# Reading an antibody interface with a YCII-related protein

The starting design is an antibody Fv modelled against a YCII-related domain-containing protein from Pseudomonadota. Its heavy chain (HC) sits over a helical stretch of the target, while its light chain (LC) covers neighbouring helices and a strand.

Target sequence: MDINDNARGLLAKMLQKALYVALRTPNDLSRFGELLEAHLQWAIAAEQRGELFASGPFVEEGGAPGALGGMSIVRASSMEEAQQILARDPFIREGVYLPSIRKWLLMEGGVTVTLRFSDQSYLLR

Starting design: VH: QVQLVQSGAEVKKPGASVKVSCKASGYSLTKDGINWMRQAPGQGLEWMGWINAYFGLSKYADKFQGRVTFTLDTSISTAYMELSRLRSDDTAVYYCARTGNDVSAFLYWGQGTLVTVSS VL: DVVMTQSPLSLPVTLGQPASISCRSSQSVLSQVGINFLHWYLQKPGQSPQLLIYKASNRASGVPDRFSGSGSGTDFTLKISRVEAEDVGVYYCMQNRQYPSTFGQGTKLEIK

Here is the predicted structure of the unmutated complex.
């Protein structure tokens, strides 16, 4: 099976950053409210340690965020390390959500940052 | 300090409905939920489902789907379980319960409510 | 549904002797991050269930250290190193890894 030369050339130029995507599937949502603050504290701390690339709940129209689960994308050098980071998440530790973890290569996409001097603000797009 | 106090025993005829209450103290029903279990005489425990006010959701075990309804009255910190179309094999002690703060298992239980269904 | 099977169902024990209760699940209760969602309860005569062990091996607050839990995946064990009179009752294992939450059928511990 051969990838043609143009496709191979495009792939070779892409980022290819390895990350770990955890999908959080609802399990015992009866505990959600009591653990939300602790989960957010874990997320902020993981972000500050450079472990959390992105994270958030799924949102359905008319529903509360997180009723259908969420997603966390972590920076880790192995599946084992990713599992250890996620096991400390109170939502996962206490079984509010169950994780499904996959290694993911970030290939393409982007963010645009606009810095405004007049009010010392930034925008992500 | 978490305490769950249930309503008293009930005797019902087949085909009727029963509504069991569970008053919570030391705990907020507006953010977290209540699980319901039952135990037939001389038998084991059976999970019936939960209700959570934050999501406005209830989850019912398939066996009870269509016959059981959970509700909350947060103004009086009380959860309710209503079971309809009662059968003799619904005779059981019904429990409300919730998990602890650092524990994913049921740490706090109500005292139980005996529901007897007899012709 | 995950079926929880306990052994034995009846456990007469001499005071001061050890006791062991097995719980086997029809499907793994181990999460992908290595947490076992398997718990043990004691229901003393005339009382509501009380939590003994959570997540396979953690004792609940106030539970004596003569109680211990072990195992992973599908096979779990509750041990009492020295049975006391207050330990009489029915022991249940329970999983909440997968809906619906399910209990074992119970093990009745009695002093003989």

Numbering runs sequentially along each chain. The HC loops gather around target Leu29 to Glu34, and the LC loops reach target Asn27 and the surface from Gln83 to Ile101. Every structure and every change in binding described here is a prediction, with no measurement behind it. Each design is made from the best so far, the incumbent, and compared with it.

## The edge of CDR-H1

Q: HC Tyr27 makes no steady contact with the target. What does the larger ring of HC Tyr27Trp do?

A: It is predicted to be tolerated, and the incumbent stays. Tryptophan finds no steady contact either, which probably explains the indifference, although the hydrogen bond from HC Asn35 to target Ser30 is lost.

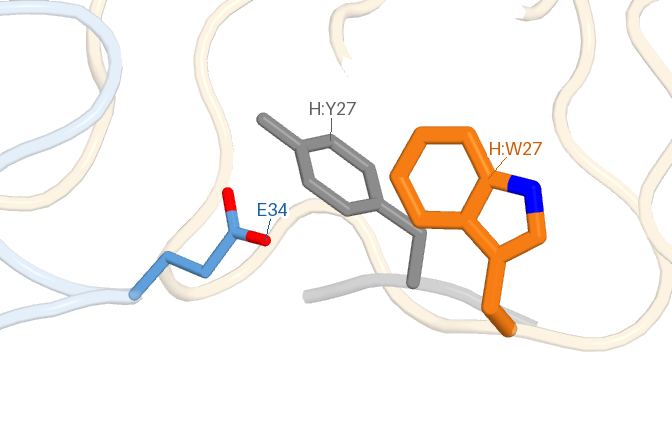
HC Tyr27Trp is shown near target Glu34, with the old side chain gray, the new one orange and the target blue. Dashes in these pictures mark polar contacts in a single prediction; the text goes by what most predictions agree on, which may be fewer bonds.

## CDR-L1 and the surrounding loops

Q: LC Val33 rests against target Gln83, Ala87, Ile92 and Pro99, and LC Arg97 in CDR-L3 against target Leu98. How do LC Val33Ala and LC Arg97Tyr fare together?

A: The modelled interface deteriorates, and the pair is dropped. No reliable binding arrangement emerges, so the new contacts are unknown. Alanine may underfill valine's largely nonpolar patch, but the tyrosine could also be responsible.

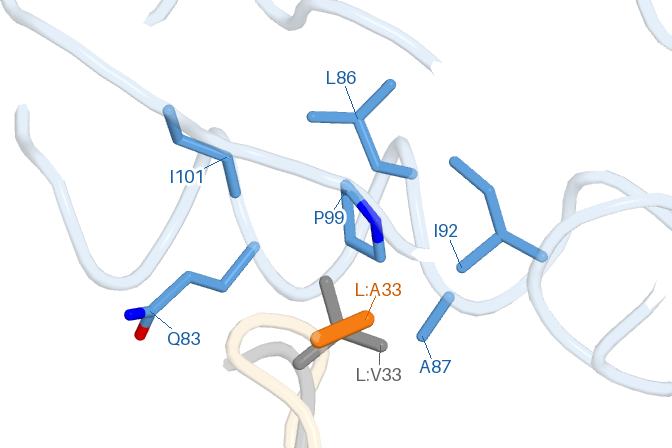
LC Val33Ala is shown among target Gln83, Ala87, Ile92 and Pro99.

Q: HC Asn101, in CDR-H3, hydrogen-bonds through its backbone to target Arg31. What if HC Asn101Arg accompanies LC Val33Met, a longer side chain for that same nonpolar patch?

A: This combination is predicted to be damaging and is set aside. The antibody's placement becomes uncertain. Methionine might crowd the patch, or the new arginine might repel target Arg31.

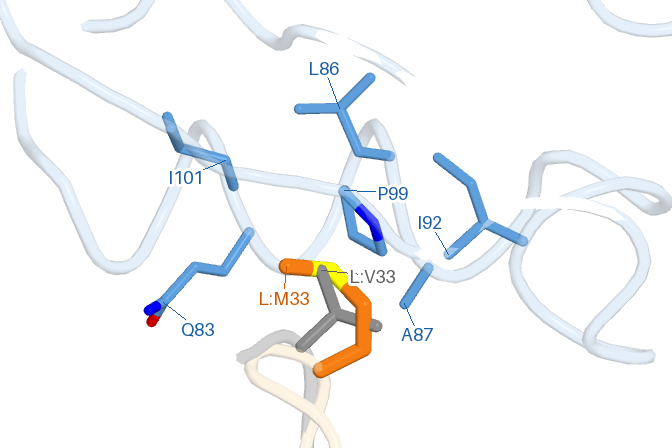
LC Val33Met is shown among target Gln83, Ala87, Ile92 and Pro99.

Q: LC Ile35 leans on target Arg93, and the backbone of LC Asn96 hydrogen-bonds to target Asn27. What follows from LC Ile35Val with LC Asn96Asp?

A: Predicted binding suffers, so the incumbent holds. Without a dependable model of the complex, reduced packing and a poorly accommodated negative charge are only possible explanations.

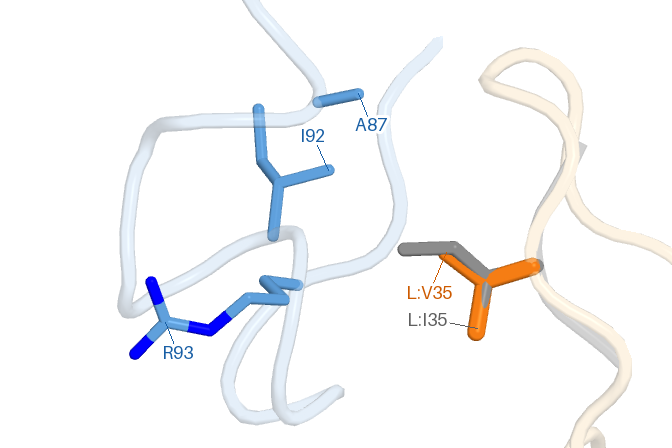
LC Ile35Val appears beside target Ala87, Ile92 and Arg93.

## Around target Asn27 to Arg31

Q: HC Trp50, in CDR-H2, lies against target Leu29 and Ser30, whereas HC Tyr27 has no steady partner. What happens with HC Tyr27His and HC Trp50Met?

A: The modelled interface deteriorates, and neither substitution is kept. The complex cannot be placed with confidence. Flexible methionine may be a poor replacement for a broad, rigid ring, though the histidine's effect cannot be separated out.

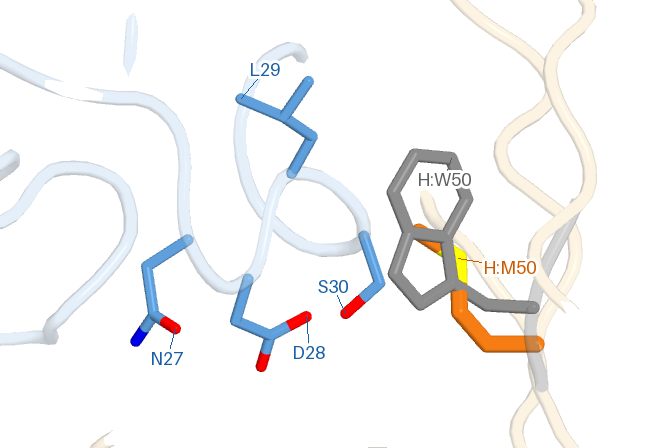
HC Trp50Met is drawn with target Asn27, Asp28, Leu29 and Ser30.

Q: LC Ser101, in CDR-L3, has no lasting contact with the target. Does LC Ser101Arg matter?

A: It is predicted to be advantageous, and this design becomes the incumbent. Arginine lies against target Asn27 and hydrogen-bonds to both its backbone and its side chain. Its reach and hydrogen-bond donors probably supply what short serine cannot. Elsewhere, LC Phe37 gains contact with target Leu98, while HC Asn35 loses its bond to target Ser30.

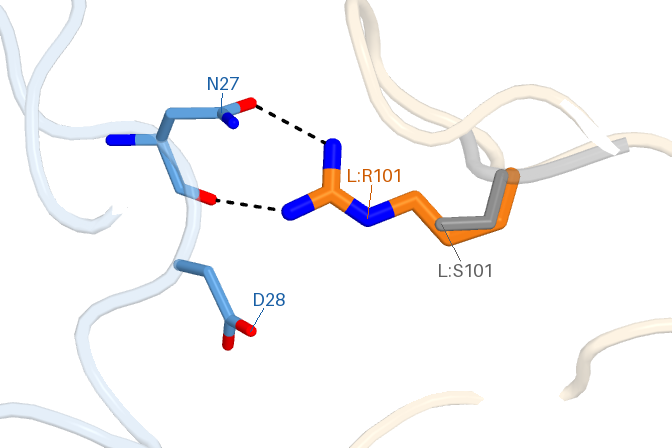
LC Ser101Arg is drawn with target Asn27 and Asp28.

Q: HC Leu57 only grazes target Leu29, and the backbone of HC Val103 hydrogen-bonds to target Arg31 and Glu94. What comes of HC Leu57Ile with HC Val103Arg?

A: Predicted binding is essentially unchanged, and the pair is not adopted. The contacts stay the same, plausibly because one position is marginal and the other works through its backbone.

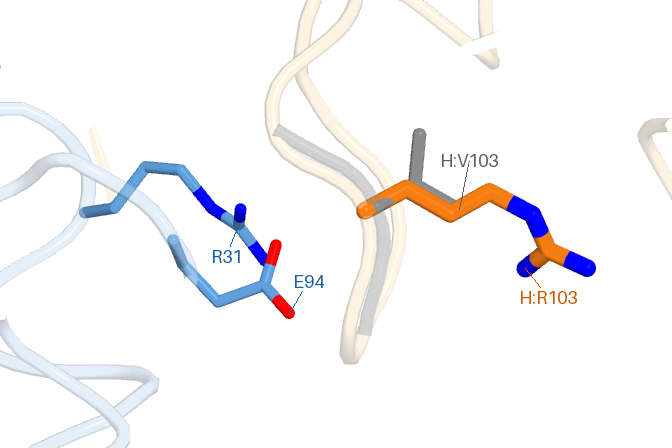
HC Val103Arg appears with target Arg31 and Glu94.

## CDR-H2 and the light-chain patch

Q: HC Phe55 covers target Leu29, Phe32, Ala64, Gly66 and Ala67, while LC Ile35 meets target Arg93. How does a design with HC Phe55Ile and LC Ile35Tyr compare?

A: The modelled interface improves, and both substitutions enter the incumbent. LC Tyr35 keeps the Arg93 contact, rests on target Ala87 and hydrogen-bonds to its backbone. HC Ile55 has a smaller footprint, centred on target Phe32. Nearby, HC Tyr54 gains target Leu36, and LC Val33 loses target Ile92. Tyrosine's reach and hydroxyl offer a plausible reason, but either substitution could contribute.

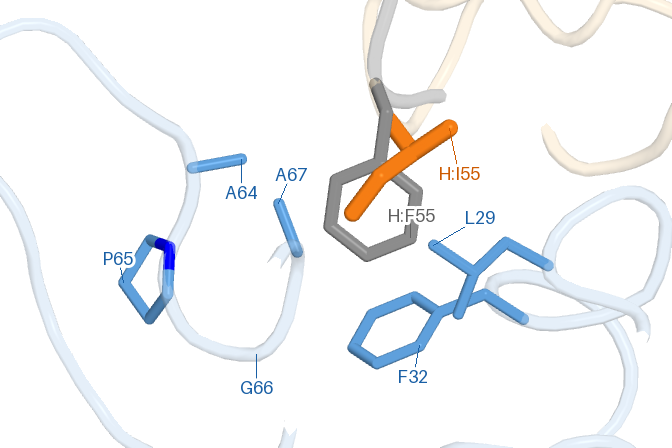
HC Phe55Ile is shown with target Leu29, Phe32 and Ala64 to Ala67.

Q: LC Gln32 touches target Ile101 and hydrogen-bonds to its backbone, while its own backbone bonds to target Gln83. LC Arg97 lies on target Leu98. What do LC Gln32Glu and LC Arg97Phe bring?

A: Together they are predicted to be advantageous, and both are carried forward. Glutamate preserves those hydrogen bonds and shifts its packing to target Ser100. Phenylalanine stays on Leu98, a nonpolar partner that may suit it better than arginine. HC Asn52 loses its bond to the backbone of target Leu29, and LC Arg101 its packing against target Asn27. The gain belongs to the pair.

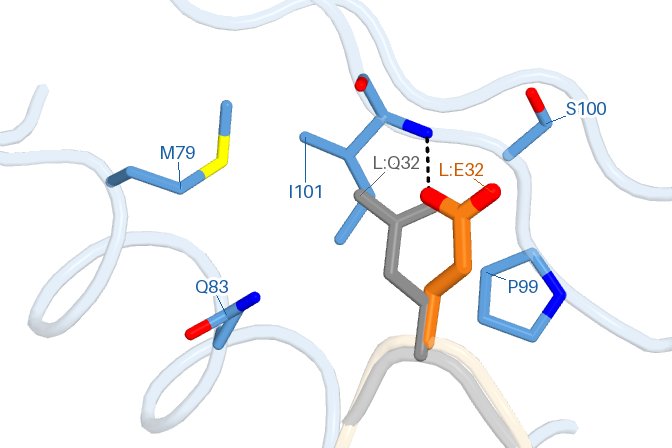
LC Gln32Glu is shown with target Gln83, Pro99, Ser100 and Ile101.

Q: LC Tyr35 engages target Ala87 and Arg93, and LC Tyr99 sits against target Asn27, hydrogen-bonding to its backbone. What is the effect of LC Tyr35Ile with LC Tyr99Gln?

A: The modelled interface deteriorates sharply, and both tyrosines stay. Isoleucine retains only Arg93, and glutamine keeps the hydrogen bond without the packing. HC Ile55 also loses a contact with target Ala64. LC Val33 gains target Leu86 and Ile92, and LC Arg101 forms a salt bridge with target Asp28, but these do not compensate. One or both rings therefore seem important.

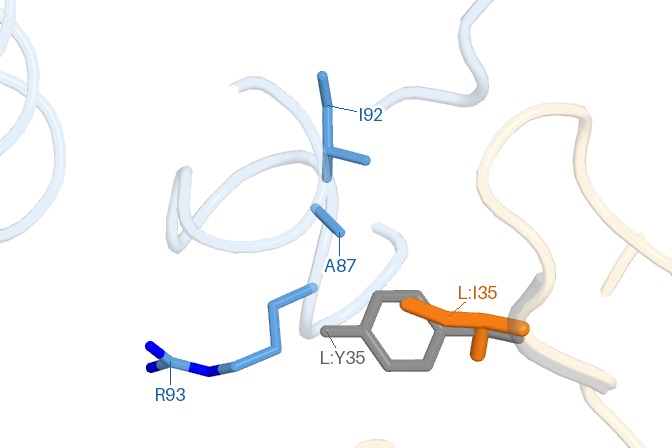
LC Tyr35Ile appears beside target Ala87, Ile92 and Arg93.

## Around target Glu94

Q: LC Phe37, in CDR-L1, lies across target Glu94, Gly95 and Leu98. How does LC Phe37His fare?

A: It is predicted to be damaging, leaving the incumbent in place. Histidine touches only Leu98, suggesting that a smaller, more polar ring covers this surface poorly. LC Val33 regains target Ile92, but HC Lys31 loses its backbone bond to target Glu34, and HC Asp32 its packing there.

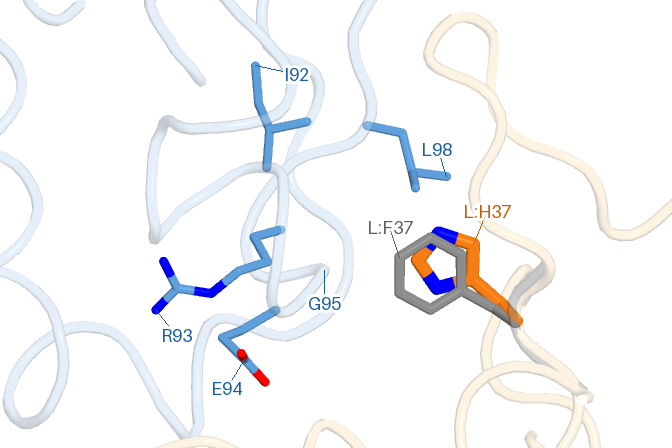
LC Phe37His is drawn with target Glu94, Gly95 and Leu98.

Q: And LC Phe37Tyr, which adds a hydroxyl to the ring over those same residues?

A: The predicted damage is large, and phenylalanine remains. Tyrosine keeps target Gly95 and Leu98 and hydrogen-bonds to the backbone of target Ile92, but leaves Glu94. The bond from HC Lys31 to target Glu34 goes, as does the contact of HC Ile55 with target Ala64. Accommodating the hydroxyl may shift the antibody, costing more than the new bond returns.

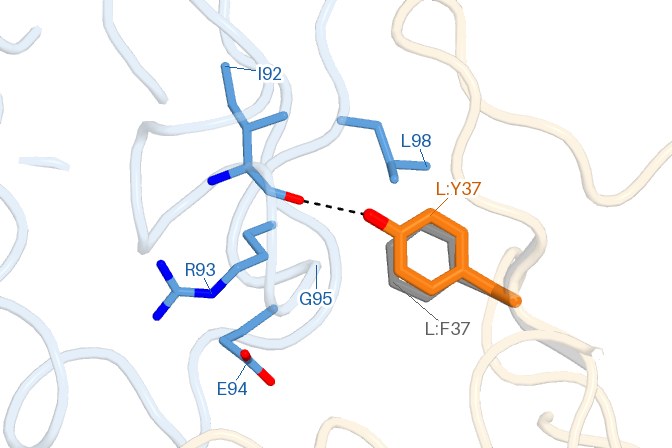
LC Phe37Tyr is drawn with target Ile92, Glu94, Gly95 and Leu98.

Q: HC Ser104 touches target Glu94 and bonds to it through its own backbone. LC Glu32 meets target Gln83, Ser100 and Ile101. What about HC Ser104Arg with LC Glu32Gln?

A: This design is predicted to be severely damaging and is discarded. Arginine gives up Glu94 and merely brushes target Arg31, while HC Lys31 loses its bond to target Glu34. Glutamine keeps the hydrogen bonds and moves its packing back to Ile101. Arginine may be too bulky here, though removing the LC charge could also matter.

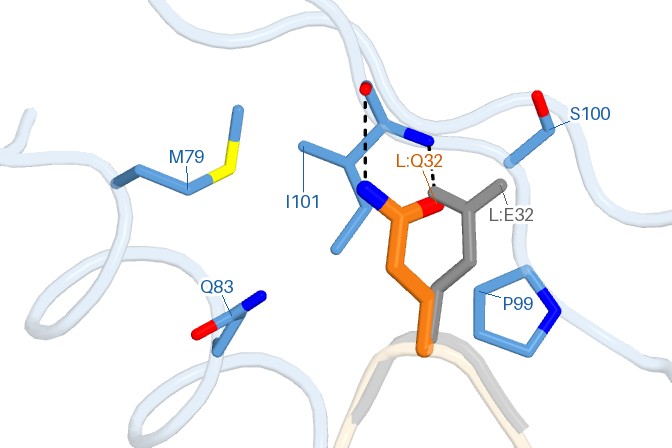
LC Glu32Gln is shown with target Gln83, Pro99, Ser100 and Ile101.

## The charges at target Arg31 and Glu34

Q: HC Asp32 forms a salt bridge with target Arg31 but also presses against the like-charged target Glu34. The backbone of HC Gly100 bonds to Arg31. Where do HC Asp32Asn and HC Gly100Pro lead?

A: They are predicted to be tolerated, without displacing the incumbent. Asparagine still touches Glu34, and proline retains the backbone bond. Losing an attraction and a repulsion together may roughly cancel.

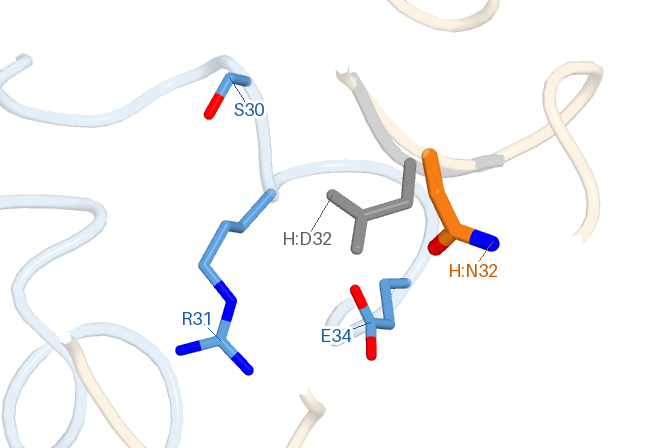
HC Asp32Asn appears with target Ser30, Arg31 and Glu34.

## The whole interface

The best design carries HC Phe55Ile with LC Gln32Glu, Ile35Tyr, Arg97Phe and Ser101Arg. Its predicted binding is far better than that of the start, and its interface is modelled with moderate confidence.

Final design: VH: QVQLVQSGAEVKKPGASVKVSCKASGYSLTKDGINWMRQAPGQGLEWMGWINAYIGLSKYADKFQGRVTFTLDTSISTAYMELSRLRSDDTAVYYCARTGNDVSAFLYWGQGTLVTVSS VL: DVVMTQSPLSLPVTLGQPASISCRSSQSVLSEVGYNFLHWYLQKPGQSPQLLIYKASNRASGVPDRFSGSGSGTDFTLKISRVEAEDVGVYYCMQNFQYPRTFGQGTKLEIK

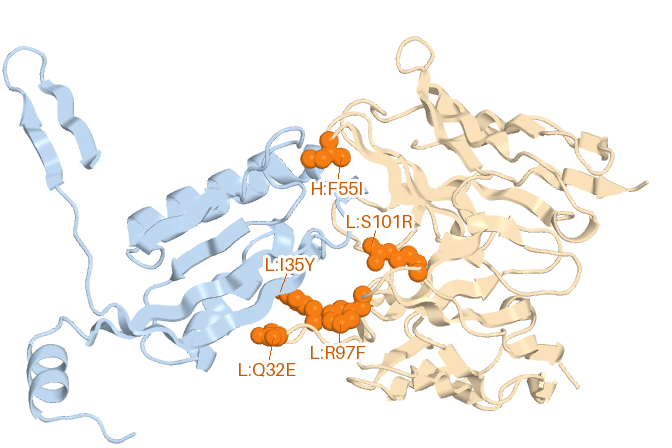
The final complex shows the target in pale blue and the antibody in pale orange, with side chains that differ from the start as orange spheres.

On the LC, the predictions most clearly favor a long hydrogen-bond donor, Arg101, at target Asn27, and a plain aromatic ring, Phe37, over target Glu94, Gly95 and Leu98. Paired substitutions give less certain support to aromatic LC Tyr35, Phe97 and Tyr99, compact nonpolar LC Val33 and acidic LC Glu32.

On the HC, the favored models keep broad Trp50 against target Leu29 and Ser30, nonpolar Ile55 at target Phe32, small Ser104 at target Glu94, and the CDR-H3 backbone around target Arg31.

The predictions argue against histidine or tyrosine at LC position 37 and against removing both LC Tyr35 and Tyr99. More tentatively, they discourage resizing LC Val33 or placing arginine at HC positions 101 and 104.